The target was a protein adenylyltransferase from Methanocorpusculum sp., possibly a single domain of the full protein.

Target sequence: MRDHVLSLLAEHIQEIRTRFGIDTLQLFGSVSRGEDTPLSDIDLLYTFQPGALSLEHVAGLEDYLEDLFERRVDLVSRKWINPYFRDTVLREAISV

The binder was a nanobody (VHH), which began with this sequence: EVQLVESGGGLVQAGGSLRLSCVASGIIDDKYLMAWYRQPPGNERDWVATIFRRRIEYADSVKGRFTVSRDNAKNTLYLQMNSLEPEDTATYYCWDKNRKIWGQGTLVTVSS

Modelled complex:
Amino acid sequence: MRDHVLSLLAEHIQEIRTRFGIDTLQLFGSVSRGEDTPLSDIDLLYTFQPGALSLEHVAGLEDYLEDLFERRVDLVSRKWINPYFRDTVLREAISV
Amino acid sequence: EVQLVESGGGLVQAGGSLRLSCVASGIIDDKYLMAWYRQPPGNERDWVATIFRRRIEYADSVKGRFTVSRDNAKNTLYLQMNSLEPEDTATYYCWDKNRKIWGQGTLVTVSS
């Protein structure tokens, strides 16, 4: 699943950046590790372009990606990663 | 607070069919990942099937015999169970992954 997710993200990344104000996007979690199951979410880290912070952009991106992947997507702000998990998440993250 | 209520369980002969329902007190449209689980007597809950948007996945043990469907207007999830086997005997649970809530379960007993 990892390579499929990364390929689709790369194909759509310019639209994601333009439409939702996203600067960077990274894959992490069970899919990035190749440990995903039928129940697994697709876990993504994001940052906003300067001045583009918006809850509407995050909600819109989530819906867009869930339609694209037909899987639940969990969007996490890179700036607000839970400190308990920060090192693990950043170590396994794969840039799009 | 949303609640899930399963129904449609009962006693059925091997080879028979049952249709289970899971009625939600709130919206469970295509934005919600819903699943069926089952707990055989004296065992752990096992995953049976998942539905999210157009994606439906089944455990290998039920593939081809069970079918999940959803009626958004009624906030209801269904599990059609065909060609039932005694090994399908279990309490069946509906699960909403988004809200992390379970139903109370409905017992299915398949006699040989």

The site on the target combined an acidic helical stretch (Asp63, Glu66 and Asp67) with two loop segments, one bearing Pro38, Leu39, Ser40 and Asp41, the other Glu70, Arg71 and Arg72. Residues were numbered sequentially along each chain, without an antibody numbering scheme. All structures and effects on binding were computed, and none was tested by experiment. Each variant was built on the running best, initially the starting design, and compared with it.

The first variant carried K31L in CDR1, where the binder's Lys31 only grazed target Asp63. Predicted affinity showed a steep decline from the running best, and the complex could no longer be modelled with confidence. So light a contact hardly explained the loss, although a positive charge may have been useful near the acidic helix.

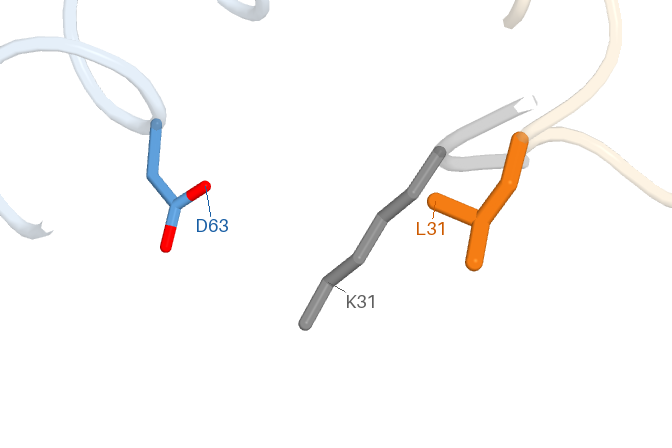
K31L beside target Asp63, with the old side chain in gray, the new one in orange and the target in blue. The close-ups each come from a single predicted structure, whose polar contacts are dashed; the text counts only contacts that most of the models share.

L33F+R55A+K97E reached into every CDR. Binder Leu33 and Lys97 had rested against target Arg72, with Lys97 also salt-bridged to Asp41, while binder Arg55 had lain along Arg71 and hydrogen-bonded to the backbone of Pro38 and Glu70. As a result of these mutations, much of the predicted affinity was lost. No reliable pose emerged. A glutamate facing Asp41 could have been repelled, and alanine could not supply arginine's hydrogen bonds, but the effects were not separable.

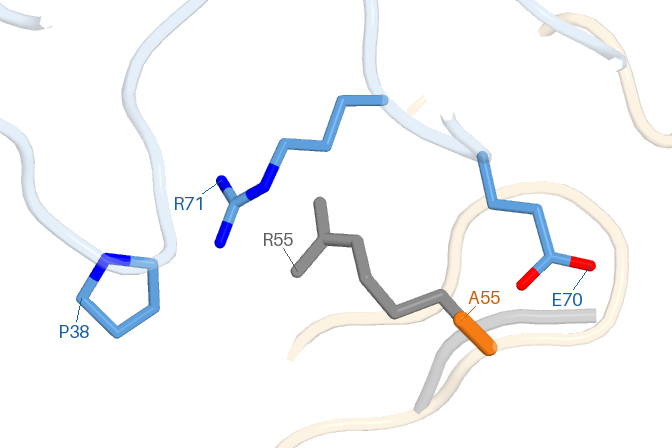
R55A, laid onto the earlier pose, with target Pro38, Glu70 and Arg71.

In L33Q+R53Y+N98T, the binder's Leu33 and Asn98 had both touched target Arg72, and Arg53 in CDR2 had formed salt bridges with target Asp63 and Glu66. Applied to this binder, the set was predicted to be highly detrimental to binding. The nanobody's placement became uncertain. Lost charge pairing and altered packing around Arg72 were both plausible causes.

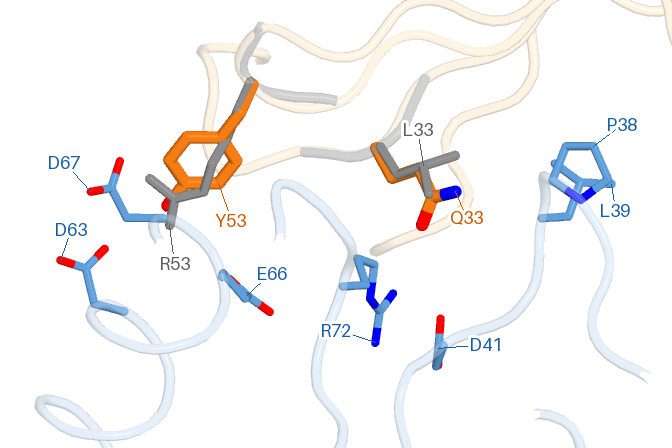
R53Y and L33Q on the earlier pose, with target residues including Asp63, Glu66, Asp67 and Arg72.

L33R+F52P+R55P changed Leu33 and Arg55 together with Phe52 of CDR2, whose ring lay against target Glu66, Glu70, Arg71 and Arg72. Computed affinity fell far below that of the running best, and no dependable complex was obtained. The prolines may have distorted CDR2 as well as removing its contacts, and the new arginine may have repelled target Arg72.

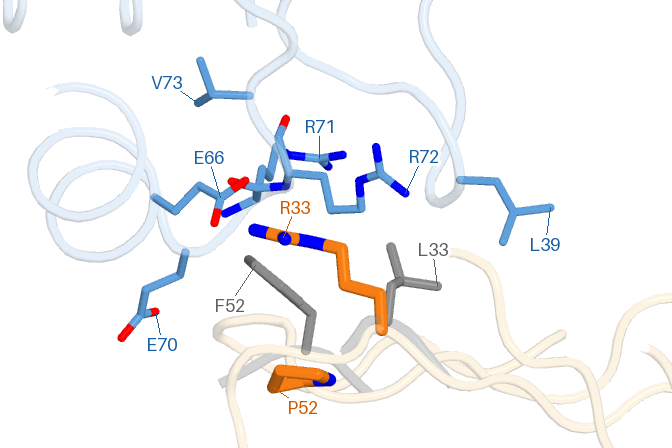
L33R and F52P on the earlier pose, with target residues including Glu66, Glu70, Arg71 and Arg72.

M34L altered a CDR1 methionine that had no persistent contact with the target. With this mutation, predicted affinity was gained, and the variant became the running best. Leu34 made no lasting contact either, so the interface did not explain the gain. An effect on the nanobody's own packing beneath CDR1 was one possibility.

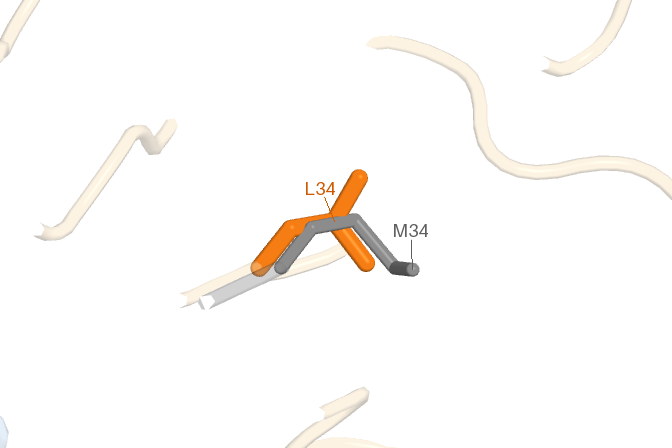
M34L in the binder, with no target residue near enough to be drawn.

N98Y replaced the CDR3 asparagine that leaned on target Arg72. The mutation was predicted to be very harmful to binding. The model gave no trustworthy pose from which to read new contacts. Tyrosine often stacks well with arginine, but here the ring may have needed more room than the site offered.

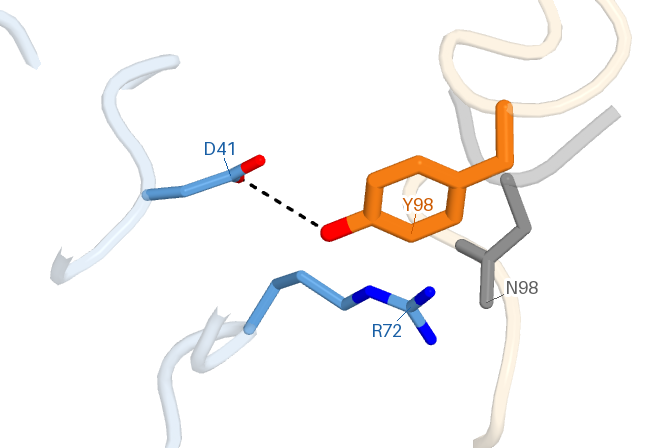
N98Y with target Asp41 and Arg72.

T50V changed the CDR2 threonine that sat against target Leu39. Predicted affinity showed a large improvement over the running best, and the mutation was carried forward with M34L. Val50 met the same leucine. Valine has nearly the shape of threonine, with a methyl in place of the hydroxyl, so the likely benefit was a nonpolar contact that no longer buried a polar group.

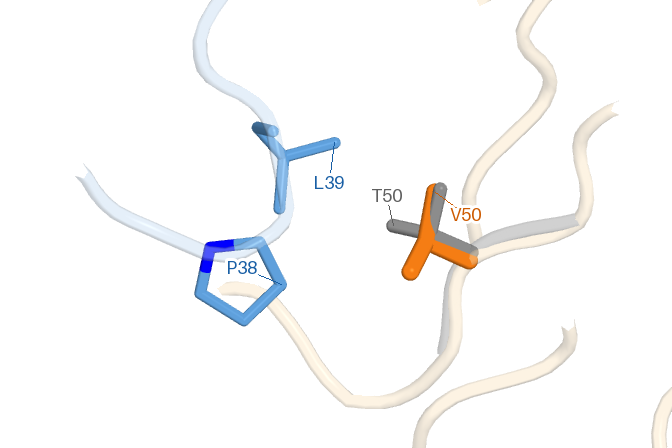
T50V with target Pro38 and Leu39.

L33V+V50T+E57D shortened binder Leu33 beside target Arg72, restored threonine beside Leu39, and shortened Glu57 of CDR2, which had touched target Pro38 and formed a salt bridge with Arg71. Together the mutations cost a great deal of predicted affinity. The binding arrangement was left unresolved. Undoing the favorable valine probably contributed, though the share of each mutation was unknown.

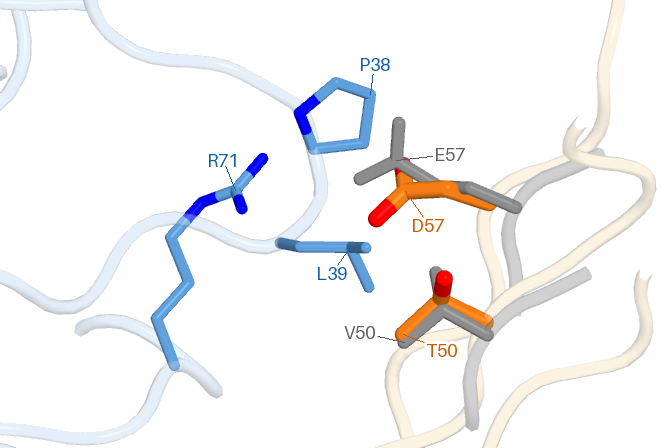
E57D and V50T with target Pro38, Leu39 and Arg71.

R54Y replaced a CDR2 arginine that formed salt bridges with target Asp67 and Glu70. Applied to this binder, it was predicted to be detrimental to binding. Tyr54 merely brushed Glu70 and the salt bridges were gone, suggesting that this acidic patch preferred a positive side chain to a neutral ring.

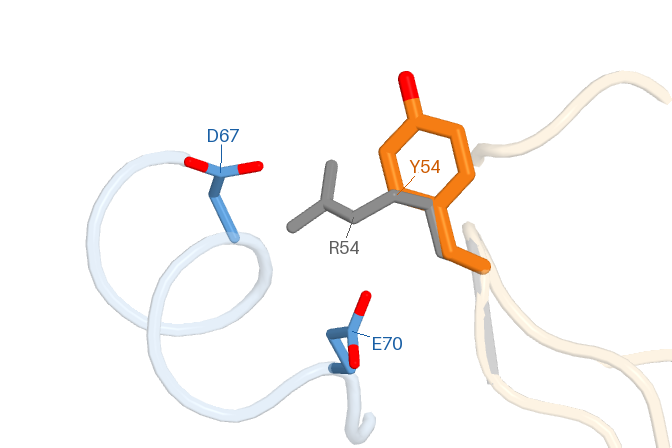
R54Y with target Asp67 and Glu70.

D29N+R53V+E57D came next. Binder Asp29 in CDR1 had no stable target contact, Arg53 paired with target Asp63 and Glu66, and Glu57 paired with target Arg71. Computed affinity improved, and all three mutations entered the running best.

Asn29 still lacked a steady partner, Val53 lay against Glu70, and Asp57 kept the Pro38 contact without the salt bridge. Elsewhere, binder Arg54 lost its bridge to Asp67, while binder Lys31 gained a salt bridge to Asp63, a hydrogen bond to that residue's backbone, and packing against Glu66. The smaller residue at position 53 may have let Lys31 take over at the helix, but no mutation was tested alone, so the credit belonged to the set.

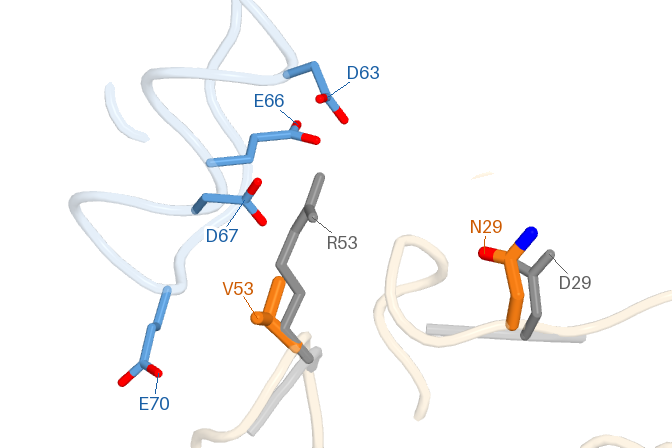
R53V and D29N with target Asp63, Glu66, Asp67 and Glu70.

K31D+F52Y+R55N changed binder Lys31, now paired with target Asp63 and Asp67, along with Phe52 against Glu66 and the Glu70 loop, and Arg55 at the backbone of Pro38 and Glu70. As a result, predicted affinity dropped sharply, and the model settled on no credible pose. Aspartate facing the acidic helix was a likely liability, although the added hydroxyl at position 52 or the shorter reach at 55 could also have mattered.

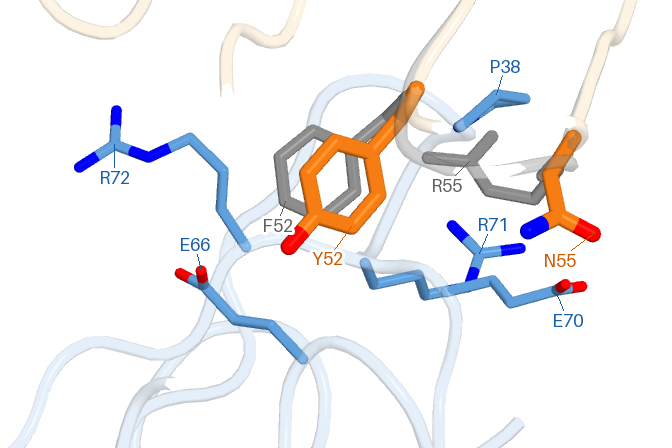
F52Y and R55N on the earlier pose, with target Pro38, Glu66, Glu70, Arg71 and Arg72.

L33Y changed only the CDR1 leucine that rested on target Arg72. It was predicted to be strongly unfavorable for binding. Tyr33 gave up Arg72 and only skimmed Pro38 and Leu39. Binder Lys31 lost its hydrogen bond to the Asp63 backbone, its packing with Glu66 and its bridge to Asp67, while binder Arg54 regained contact with Asp67. The bulkier ring seemed to have shifted the interface, disturbing contacts beyond its own position.

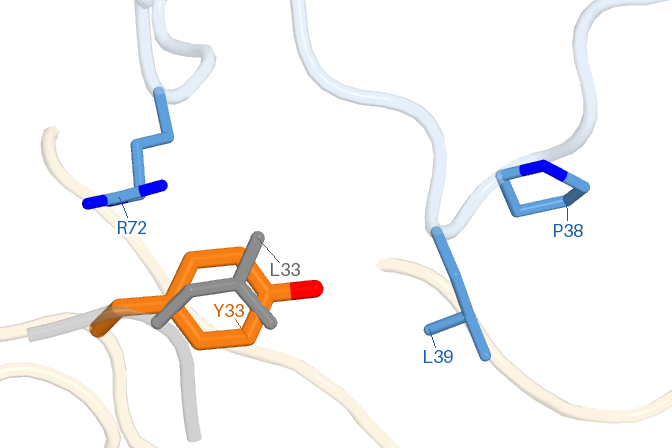
L33Y with target Pro38, Leu39 and Arg72.

R55Q replaced the CDR2 arginine that hydrogen-bonded to the target backbone at Pro38 and Glu70 while lying close to the like charge of Arg71. Predicted affinity showed a severe decline from the running best, with no convincing docked arrangement. Removing a charge repulsion might have looked helpful, but arginine's reach, hydrogen bonds and packing apparently outweighed that cost.

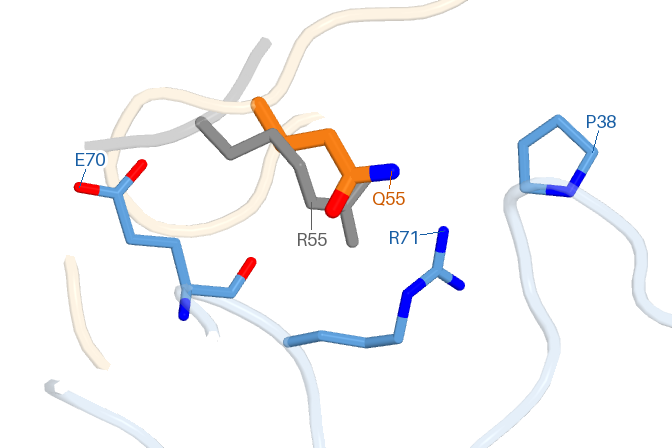
R55Q with target Pro38, Glu70 and Arg71.

R54K exchanged one positive residue for another where binder Arg54 lay against target Glu70 and formed a salt bridge with it. Predicted affinity was neither appreciably gained nor lost, and the running best kept arginine. Lys54 made only faint contact with Glu70. Taken with the earlier tyrosine variant, this suggested that positive charge here mattered more than a particular salt bridge.

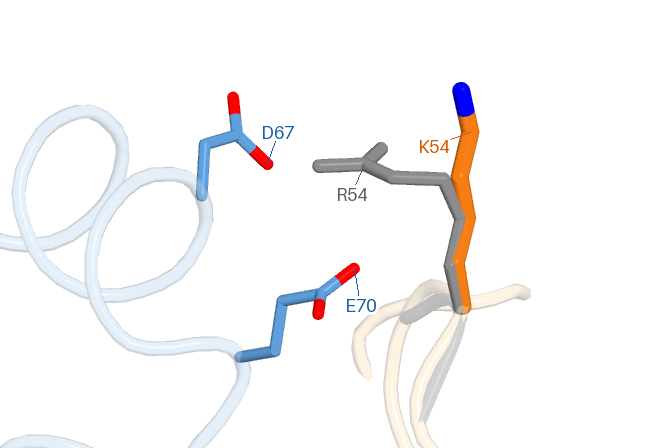
R54K with target Asp67 and Glu70.

V50T, this time alone, replaced the binder valine next to target Leu39. The reversion was predicted to be highly detrimental to binding. Thr50 still touched Leu39, but binder Arg55 lost its hydrogen bonds to the backbone of Pro38 and Glu70. This agreed with the forward mutation and suggested that the nonpolar contact also helped hold CDR2 in position.

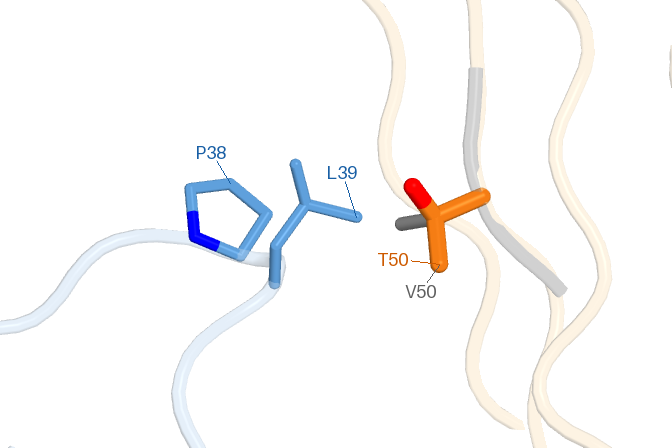
V50T with target Pro38 and Leu39.

L33Y+R55L+D57N altered the binder's Leu33 at target Arg72, its backbone-bonding Arg55, and its Asp57 at target Pro38. Computed affinity ended far below the running best, and the binder could not be placed reliably. L33Y and a replacement of Arg55 had each been damaging alone, so little could be inferred about D57N.

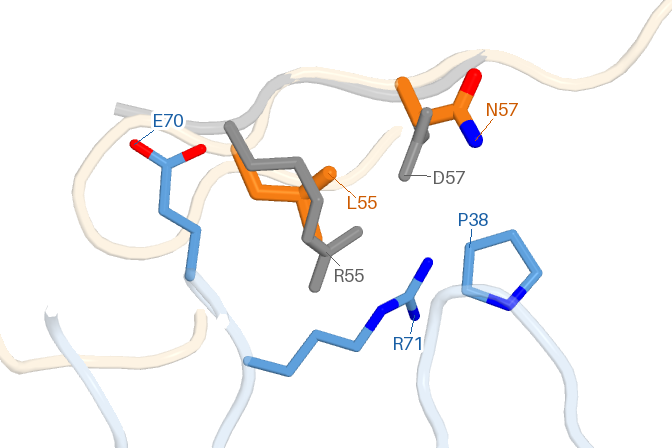
R55L and D57N on the earlier pose, with target Pro38, Glu70 and Arg71.

K31N+L33R+A35Y lay wholly in CDR1, where Lys31 engaged the target's acidic helix, Leu33 met Arg72 and Ala35 lightly touched Leu39. With these mutations, much predicted affinity was lost. No well-defined complex remained. Lost salt bridges, repulsion from Arg72 and crowding near Leu39 were all possible contributors.

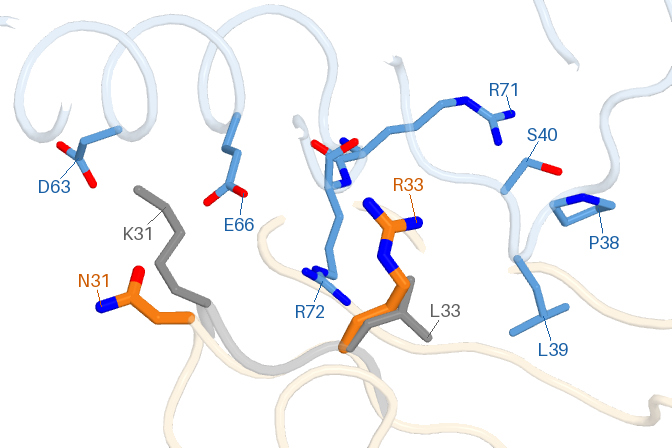
K31N and L33R on the earlier pose, with target residues including Leu39, Asp63, Glu66 and Arg72.

The best design overall carried D29N+M34L+T50V+R53V+E57D. Its interface was modelled with confidence, and it was predicted to bind far better than the starting nanobody.

Final sequence: EVQLVESGGGLVQAGGSLRLSCVASGIINDKYLLAWYRQPPGNERDWVAVIFVRRIDYADSVKGRFTVSRDNAKNTLYLQMNSLEPEDTATYYCWDKNRKIWGQGTLVTVSS

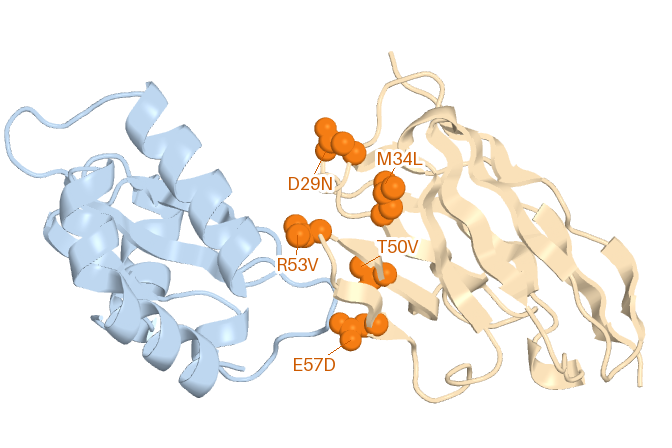
The whole final complex, with the target in pale blue, the binder in pale orange and the side chains that differ from the start as orange spheres.

The predictions favored a binder with closely fitted nonpolar contacts. Framework Trp47 covered target Pro38 and Leu39, and position 50 strongly preferred valine to threonine against that leucine. Binder Leu33 and Asn98 met target Arg72, while Phe52, changed only in combinations, spanned Glu66 and the loop from Glu70 to Arg72. The short side chains of binder Val53 and Asp57 were accepted as part of a set, and leucine was favored at position 34 without steadily touching the target.

Around these contacts, the predictions favored long, positive side chains on the binder: Lys31 toward Asp63 and Asp67, arginine or lysine at 54 near Glu70, Lys97 toward Asp41 (never varied alone), and Arg55 to reach the backbone of Pro38 and Glu70. They argued against tyrosine at 33, 54 or 98, a hydroxyl at 50, loss of the positive charge at 31, and replacement of Arg55, despite its closeness to the target's Arg71.